# Editing a minibinder against a Bacteroidota alpha/beta hydrolase

The starting design is an 81-residue helical minibinder that lays its fourth helix across a strand and neighbouring helices of an alpha/beta hydrolase from Bacteroidota. All structures and binding changes here come from computation, and none has been checked experimentally.

Target sequence: MKSRLIVISDLFGFKENNWIQNYEAILNDYFEVVFYDALVLAEIKKAGKTESELHNVFVNGGLEIAINNLLNLENELVNVLGFSIGGTIGWKAGLKGLPIKRLLTVSSTRIRKETSQPNCELNLIFGEKDSNAPSNNWFQLMELNYTRIRNAAHTFYKEKEHVEIIINRLIKEN

Starting binder: MSEVDEMTAEMVRFYGIDPSKRATVRRALERFARDYGGLDPDEFFSSYRRPQERRAIMHVVLKRLLRNGLLTEADVRNPRR

Predicted complex (target, then binder):
């Protein structure tokens, strides 16, 4: 029986450019995959908002709403793949009791604000060009490492060429 | 049957909602589609066909209906699915 993987979107969801389809077929070979739109979880009115406005709604209450909805929707052991804000949702849900086996965060730069980590297997990926990634001091204090993608911007995970390396960090034994 | 009709039927069945409240559920789903997606409701729900995507939307919409008093606890047999 395949383990359950929940995949949590960035702050635009999955439907913009349908970038998640690059992952879906491969992930379905390894997991029972379910997708969560971060804006649906956060109960955000997406229509008519800019990126900056969406970010502000997330950080001013939307994250807490998303975490609580996720905890109501998932109550058994899961694996988590979270993109950007979606990784932050997964991280904080784990801190609040979501049972997680393996959490992979991709470009989840707001985790730099966390002082605790969920008790699960953690893999973190950041692009080299993502200036908001946690500092080396943060990684040292948290006793964590990360995978660094050379020349990659914050949104590198939307590009087909990076899909395999991201998925490998999720499926490979540590 | 339209996509929003199918979504309404699915939600009513999933939560055991009193059939007399079907129109109330439909209006809430239509509003959700316009508020969160900025789209015609049928177009919006045609792109959210994965079961768990629909379950997440149904969860959020049910919470809103109960919070706003448009459904009561007596209207919903299985509110915690």
């Amino acid at each position: 029986m395949k383990s359950r993987l929940i995949v949590i979107s960035d702050l635009f969801g999955f439907k913009e450019n349908n970038w998640i389809q690059n992952y879906e077929a491969i992930l379905n070979d390894y997991f029972e995959v379910v997708f969560y739109d971060a804006l649906v979880l956060a109960e955000i009115k997406k229509a008519g908002k800019t990126e900056s406005e969406l970010h502000n709604v997330f950080v001013n209450g939307g994250l807490e709403i998303a975490i609580n909805n996720l905890l109501n929707l998932e109550n058994e052991l899961v694996n988590v793949l979270g993109f950007s804000i979606g990784g932050t949702i997964g991280w904080k849900a784990g801190l609040k009791g979501l049972p997680i086996k393996r959490l992979l965060t991709v470009s989840s730069t707001r985790i730099r604000k966390e002082t605790s980590q969920p008790n699960c297997e953690l893999n973190l990926i950041f692009g080299e060009k993502d200036s908001n990634a946690p500092s080396n001091n943060w990684f040292q204090l948290m006793e964590l490492n990360y995978t660094r993608i050379r020349n990659a911007a914050h949104t590198f995970y939307k590009e087909k060429e990076h899909v395999e390396i991201i998925i490998n960090r999720l499926i490979k034994e540590n | 049957m339209s996509e929003v009709d199918e979504m309404t039927a699915e939600m009513v069945r999933f939560y055991g909602i009193d059939p007399s409240k079907r129109a109330t559920v439909r209006r809430a789903l239509e509003r959700f589609a316009r508020d969160y997606g900025g789209l015609d409701p049928d177009e919006f729900f045609s792109s959210y066909r994965r079961p768990q995507e629909r379950r997440a939307i149904m969860h959020v919409v049910l919470k809103r209906l109960l919070r706003n008093g448009l459904l009561t606890e007596a209207d919903v047999r299985n509110p915690r699915r």

On binder helix 4, Ala56, Ile57 and Val60 cover a patch around target Tyr36 and Val40, flanked by salt bridges from Glu53 to target Lys15 and from Lys63 to target Glu43. Helix 2 sits beside the target loop running from Glu43 to Ala47. Each round edits the parent sequence, meaning the best design so far.

## Round 1: V60A

Binder Val60 rests against target Val40 and Glu43. With alanine there, predicted binding is reduced, and the edit is dropped. The binder shifts, Ala60 meets target Leu73, and binder Ile57 loses target Val40. Valine's bulk probably helps seat the helix.

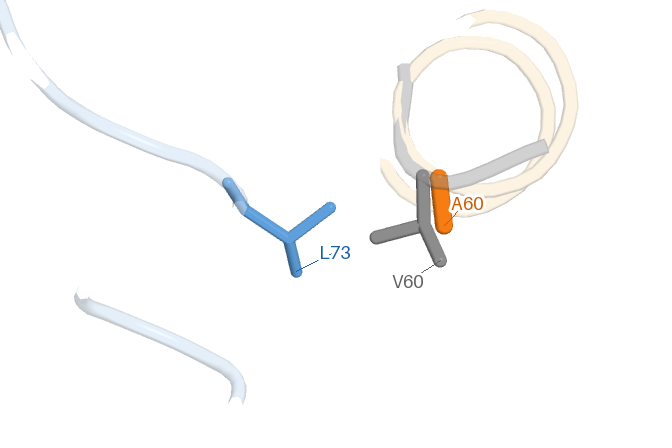
V60A near target Leu73, with the old binder overlaid on the new pose (old side chain gray, new orange, target residues blue). Each close-up shows one of several predicted models, with close polar atoms joined by dashes; the text follows the consensus of the predictions, so the two can differ.

## Round 2: F32V, Y48D and R67K

Binder Phe32, in helix 2, contacts target Val40. Loop residue Tyr48 lies against target Lys15 and hydrogen-bonds to target Asp37, while Arg67 in helix 4 grazes target Glu43.

The combination is predicted to be severely damaging and is discarded. The variant cannot be placed reliably, so its contacts are unknown. Losing two aromatic rings and putting a carboxylate near target Asp37 are both plausible causes.

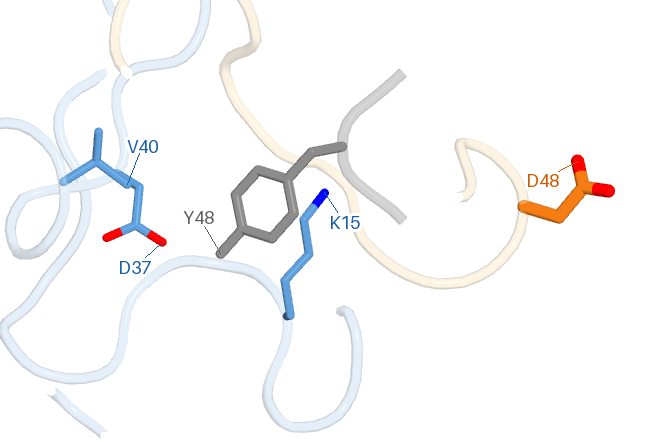
Y48D, with the variant overlaid on the earlier pose, and target Lys15, Asp37 and Val40.

## Round 3: R34E and Y36F

In binder helix 2, Arg34 just reaches target Ala47, and Tyr36 skims target Ile44, Lys46 and Ala47. The modelled interface improves, and both edits enter the parent sequence.

Phe36 settles against target Leu39, Val40 and Lys46 and forms a backbone hydrogen bond with target Ala47. Removing the hydroxyl may let the ring enter a nonpolar site without burying a polar group. Glu34 remains peripheral, though the two contributions cannot be separated.

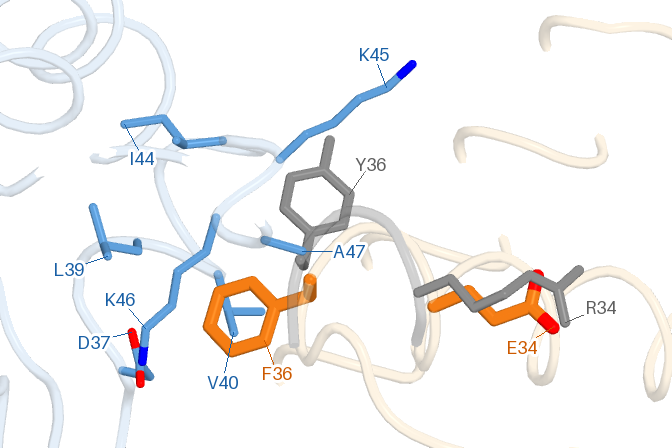
Y36F and R34E with target Leu39, Val40, Lys46 and Ala47.

## Round 4: D35L

Asp35, in binder helix 2, leans on target Lys45 and shares backbone hydrogen bonds with target Lys46 and Ala47. The modelled interaction gets much weaker with leucine, so aspartate stays.

Leu35 only brushes those residues, and the hydrogen bonds disappear. Aspartate's negative charge may hold this lysine-bearing loop close enough for the backbones to pair.

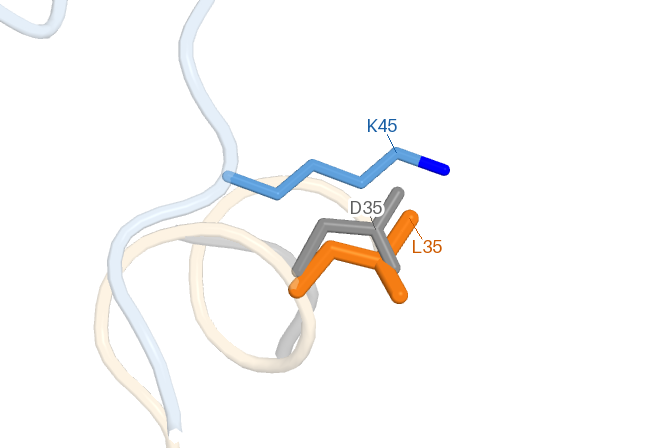
D35L beside target Lys45.

## Round 5: F32W and Q52Y

Binder Phe32 touches target Val40, and Gln52, early in helix 4, contacts target Phe35 and pairs with its backbone. Predicted binding is sharply reduced, and neither edit is kept.

Trp32 still reaches target Val40, and Tyr52 covers target Val34 and Phe35, but binder positions 35 and 52 lose their backbone hydrogen bonds. The larger rings may wedge the chains apart.

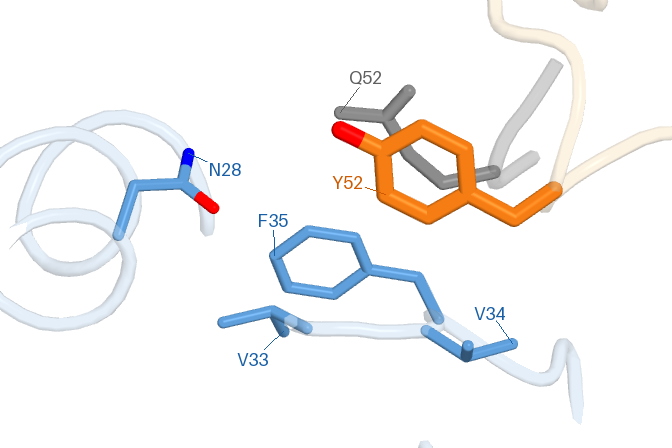
Q52Y with target Asn28, Val33, Val34 and Phe35.

## Round 6: F36V, Y48D and H59T

Binder Phe36 sits among target Leu39, Val40 and Lys46, and Tyr48 contacts target Lys15. His59, in helix 4, touches target Leu73 and hydrogen-bonds to target Asn69.

The modelled interface deteriorates badly, leaving the parent sequence as it is. No dependable binding arrangement emerges, perhaps because three separate contact sites shrink at once.

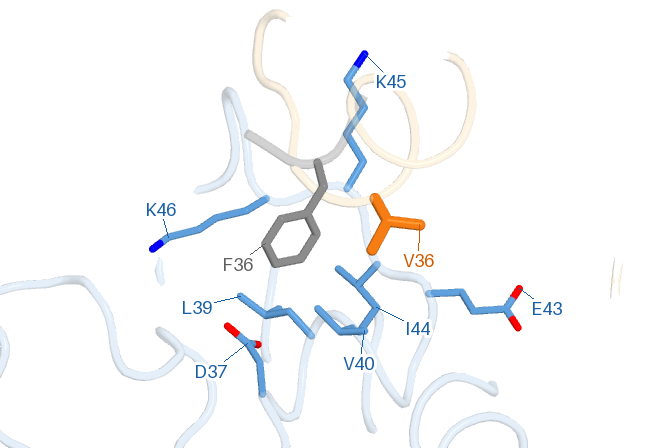
F36V with target Leu39, Val40 and Lys46.

## Round 7: H59F

This edit changes only binder His59, with its hydrogen bond to target Asn69 and its contact with target Leu73. It is predicted to be advantageous and is carried forward.

Phe59 spreads over target Asn69, Asn72 and Leu73, while binder Arg55 gains contact with target Tyr36 and Leu73. A broader nonpolar face seems to be worth more here than the lost hydrogen bond.

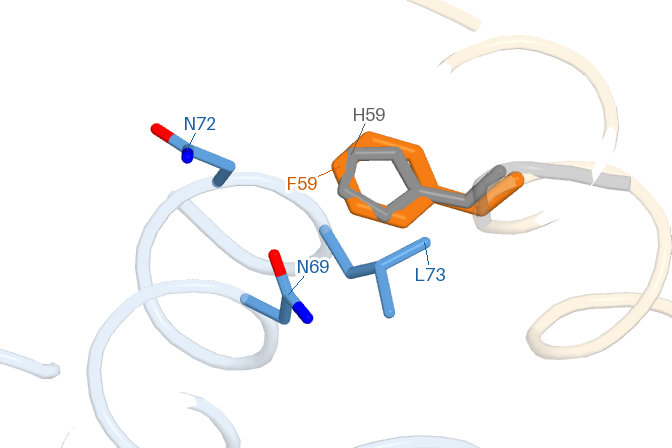
H59F with target Asn69, Asn72 and Leu73.

## Round 8: F36H and Y48H

Histidine replaces binder Phe36, next to target Leu39 and Val40, and binder Tyr48, next to target Lys15. The modelled interaction gets far weaker, and both edits are dropped.

His48 keeps the lysine contact, but His36 makes only glancing contacts and loses the backbone bond to target Ala47. A polar ring probably suits that site poorly, although His48 may share the blame.

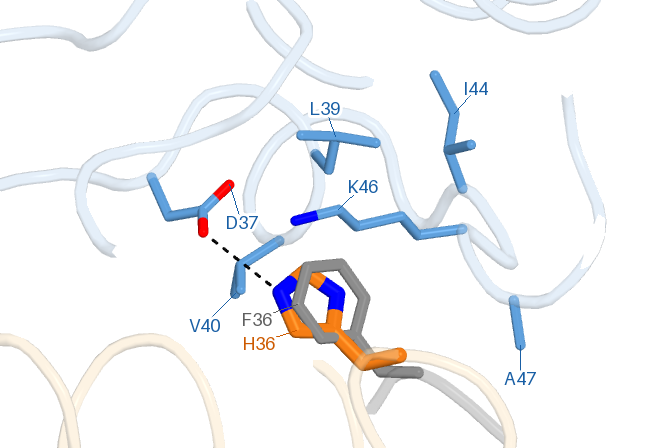
F36H with target Leu39, Val40, Ile44 and Lys46.

## Round 9: E3A

Glu3, in binder helix 1, has no consistent target partner. Predicted binding is essentially unchanged, and the parent sequence keeps glutamate. Ala3 has no partner either, which likely explains the indifference.

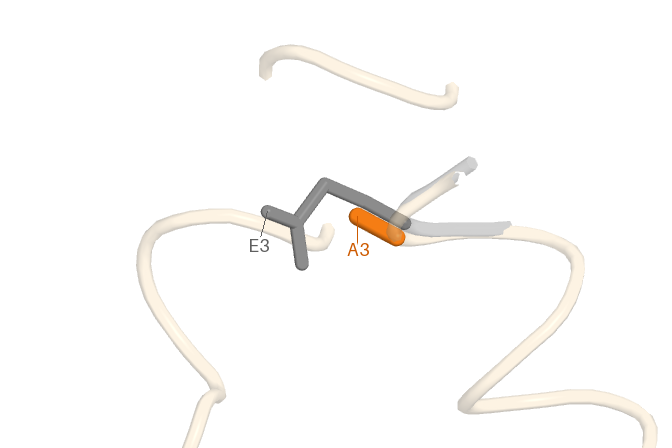
E3A, with no target residue near enough to draw.

## Round 10: F36L, K63N and R64T

Binder Phe36 occupies its site by target Leu39, Val40 and Lys46. In helix 4, Lys63 bridges to target Glu43 and hydrogen-bonds to target Asn69, while Arg64 grazes target Lys45. Together the edits are predicted to be highly damaging, and none is retained.

Leu36 holds only target Leu39, Asn63 hardly reaches target Asn69, and Thr64 makes no lasting contact. Thinner packing and the lost salt bridge could both contribute.

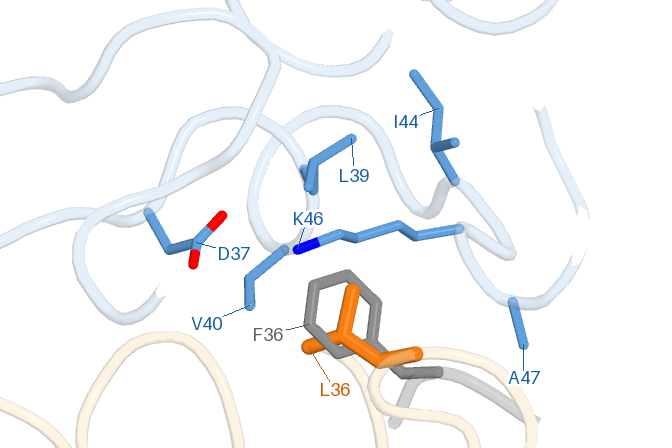
F36L with target Leu39, Val40, Lys46 and Ala47.

## Round 11: R31Q, Q52S and A56L

Binder Arg31, in helix 2, has no stable contact. Gln52 hydrogen-bonds to target Asn28 and the target Phe35 backbone, and Ala56 touches only target Tyr36. Predicted binding is improved, so all three edits join the parent sequence.

Leu56 spans target Tyr36, Val40 and Leu41. Ser52 contacts target Val34 and hydrogen-bonds to the target Phe35 backbone, while Gln31 stays unengaged. Leucine plausibly fills hydrophobic space that alanine leaves empty, but this round does not isolate it.

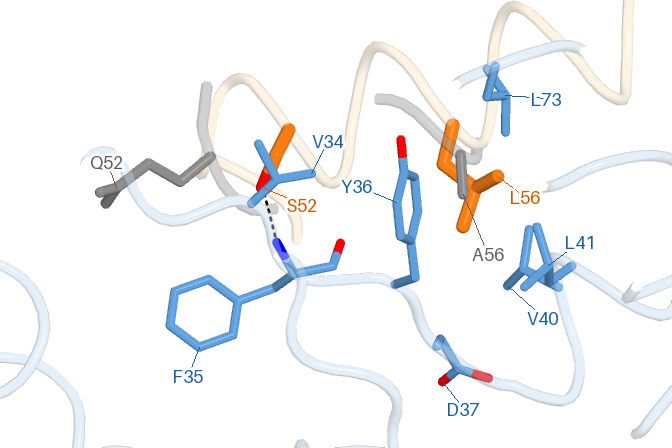
A56L and Q52S with target Val34, Phe35, Tyr36, Val40 and Leu41.

## Round 12: E53P, L56A and R64L

Along binder helix 4, Glu53 pairs with target Lys15, Leu56 covers target Tyr36, Val40 and Leu41, and Arg64 skims target Lys45. The modelled interface deteriorates severely, and the set is rejected.

The binder's placement becomes uncertain. Earlier designs dock with Ala56, so that reversal alone seems an insufficient explanation. Proline removes a charge partner and may also distort the helix.

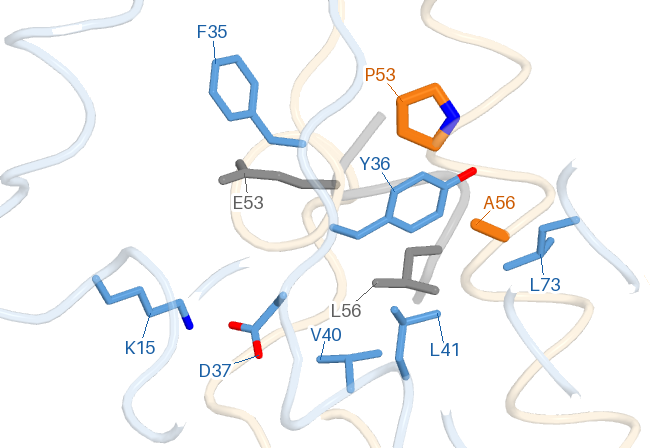
L56A and E53P with target Lys15, Tyr36, Val40 and Leu41.

## Round 13: K63Y

Binder Lys63 links to target Glu43 and Asn69. With tyrosine, the modelled interaction gets weaker, so lysine remains. Tyr63 finds no regular partner, suggesting that this polar site prefers a flexible, positively charged side chain.

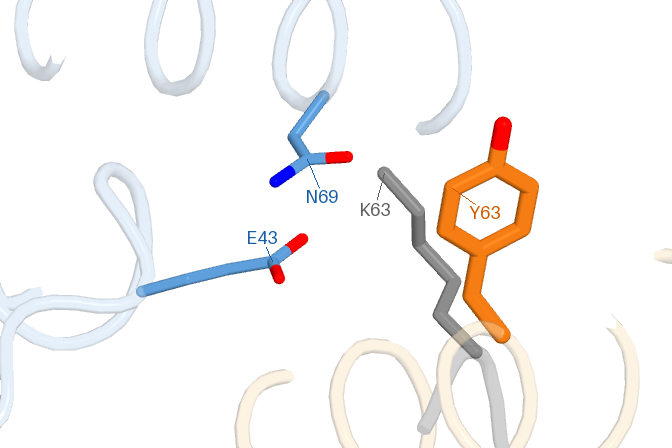
K63Y with target Glu43 and Asn69.

## Round 14: G38F

Gly38, in the binder loop after helix 2, lightly contacts target Ala47. Phenylalanine is predicted to be tolerated, with no clear gain, and is not adopted. The ring does not engage the target. Binder Phe36 loses its backbone bond to target Ala47, and the contacts do not explain why that costs so little.

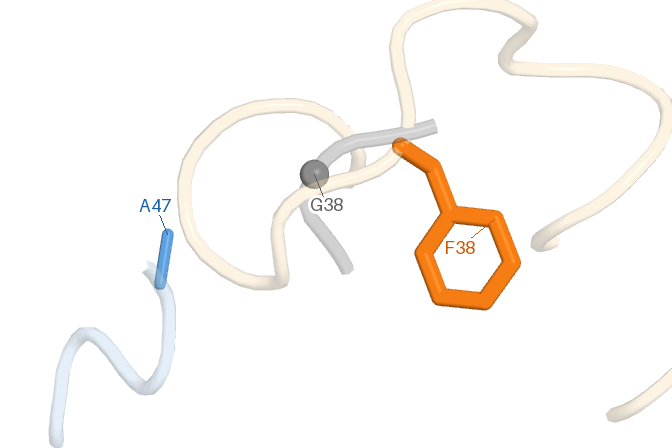
G38F near target Ala47.

## Round 15: E53R and L56V

Binder Glu53 forms a salt bridge with target Lys15, and Leu56 lies over target Tyr36, Val40 and Leu41. Predicted binding is reduced, and the parent sequence stands.

Val56 keeps the same partners, while Arg53 turns to target Glu24 and Phe35. Binder Ser47 and Tyr48 both lose target Lys15. The new salt bridge to target Glu24 may not repay those losses, and valine may also fit less snugly.

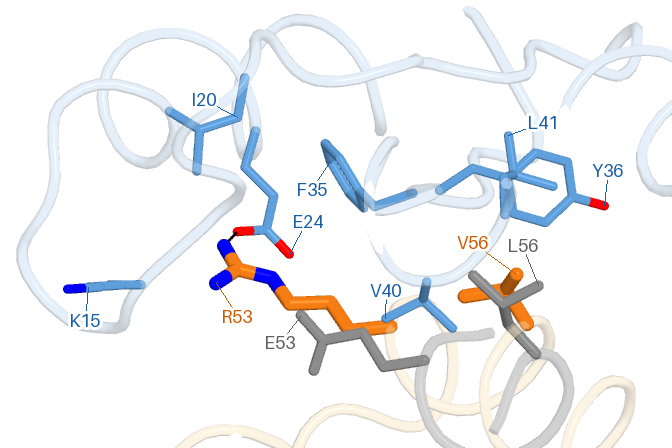
L56V and E53R with target Lys15, Glu24, Phe35, Tyr36, Val40 and Leu41.

## The resulting design

The best design carries R31Q, R34E, Y36F, Q52S, A56L and H59F, and its predicted binding is greatly improved over the start.

Final binder: MSEVDEMTAEMVRFYGIDPSKRATVRRALEQFAEDFGGLDPDEFFSSYRRPSERRLIMFVVLKRLLRNGLLTEADVRNPRR

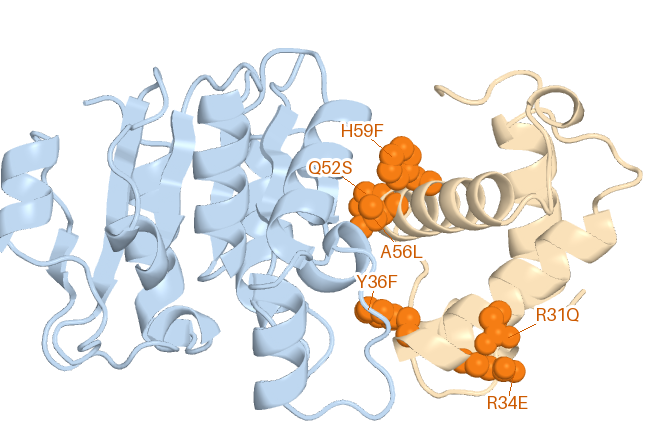
The final complex, with the target pale blue, the binder pale orange and the changed side chains as orange spheres.

## What this target wants

The predictions favor a nonpolar core: binder Phe36 against target Leu39 and Val40, Leu56 across target Tyr36, Val40 and Leu41, Phe59 over target Leu73, and Phe32 and Val60 beside target Val40. Single edits support Phe59 and Val60, whereas the others are inferred from combinations.

Around that core, they favor binder Asp35 at the target's Lys45 loop and Lys63 opposite target Glu43. Less directly, they support Glu53 and Tyr48 around target Lys15, and a small polar residue at binder position 52 beside the target strand.

They argue against shrinking the core side chains, putting a polar ring at binder position 36, enlarging positions 32 and 52 together, or giving up the charges at 35 and 63. Aspartate at 48 and proline or arginine at 53 are also suspect, though never tried alone.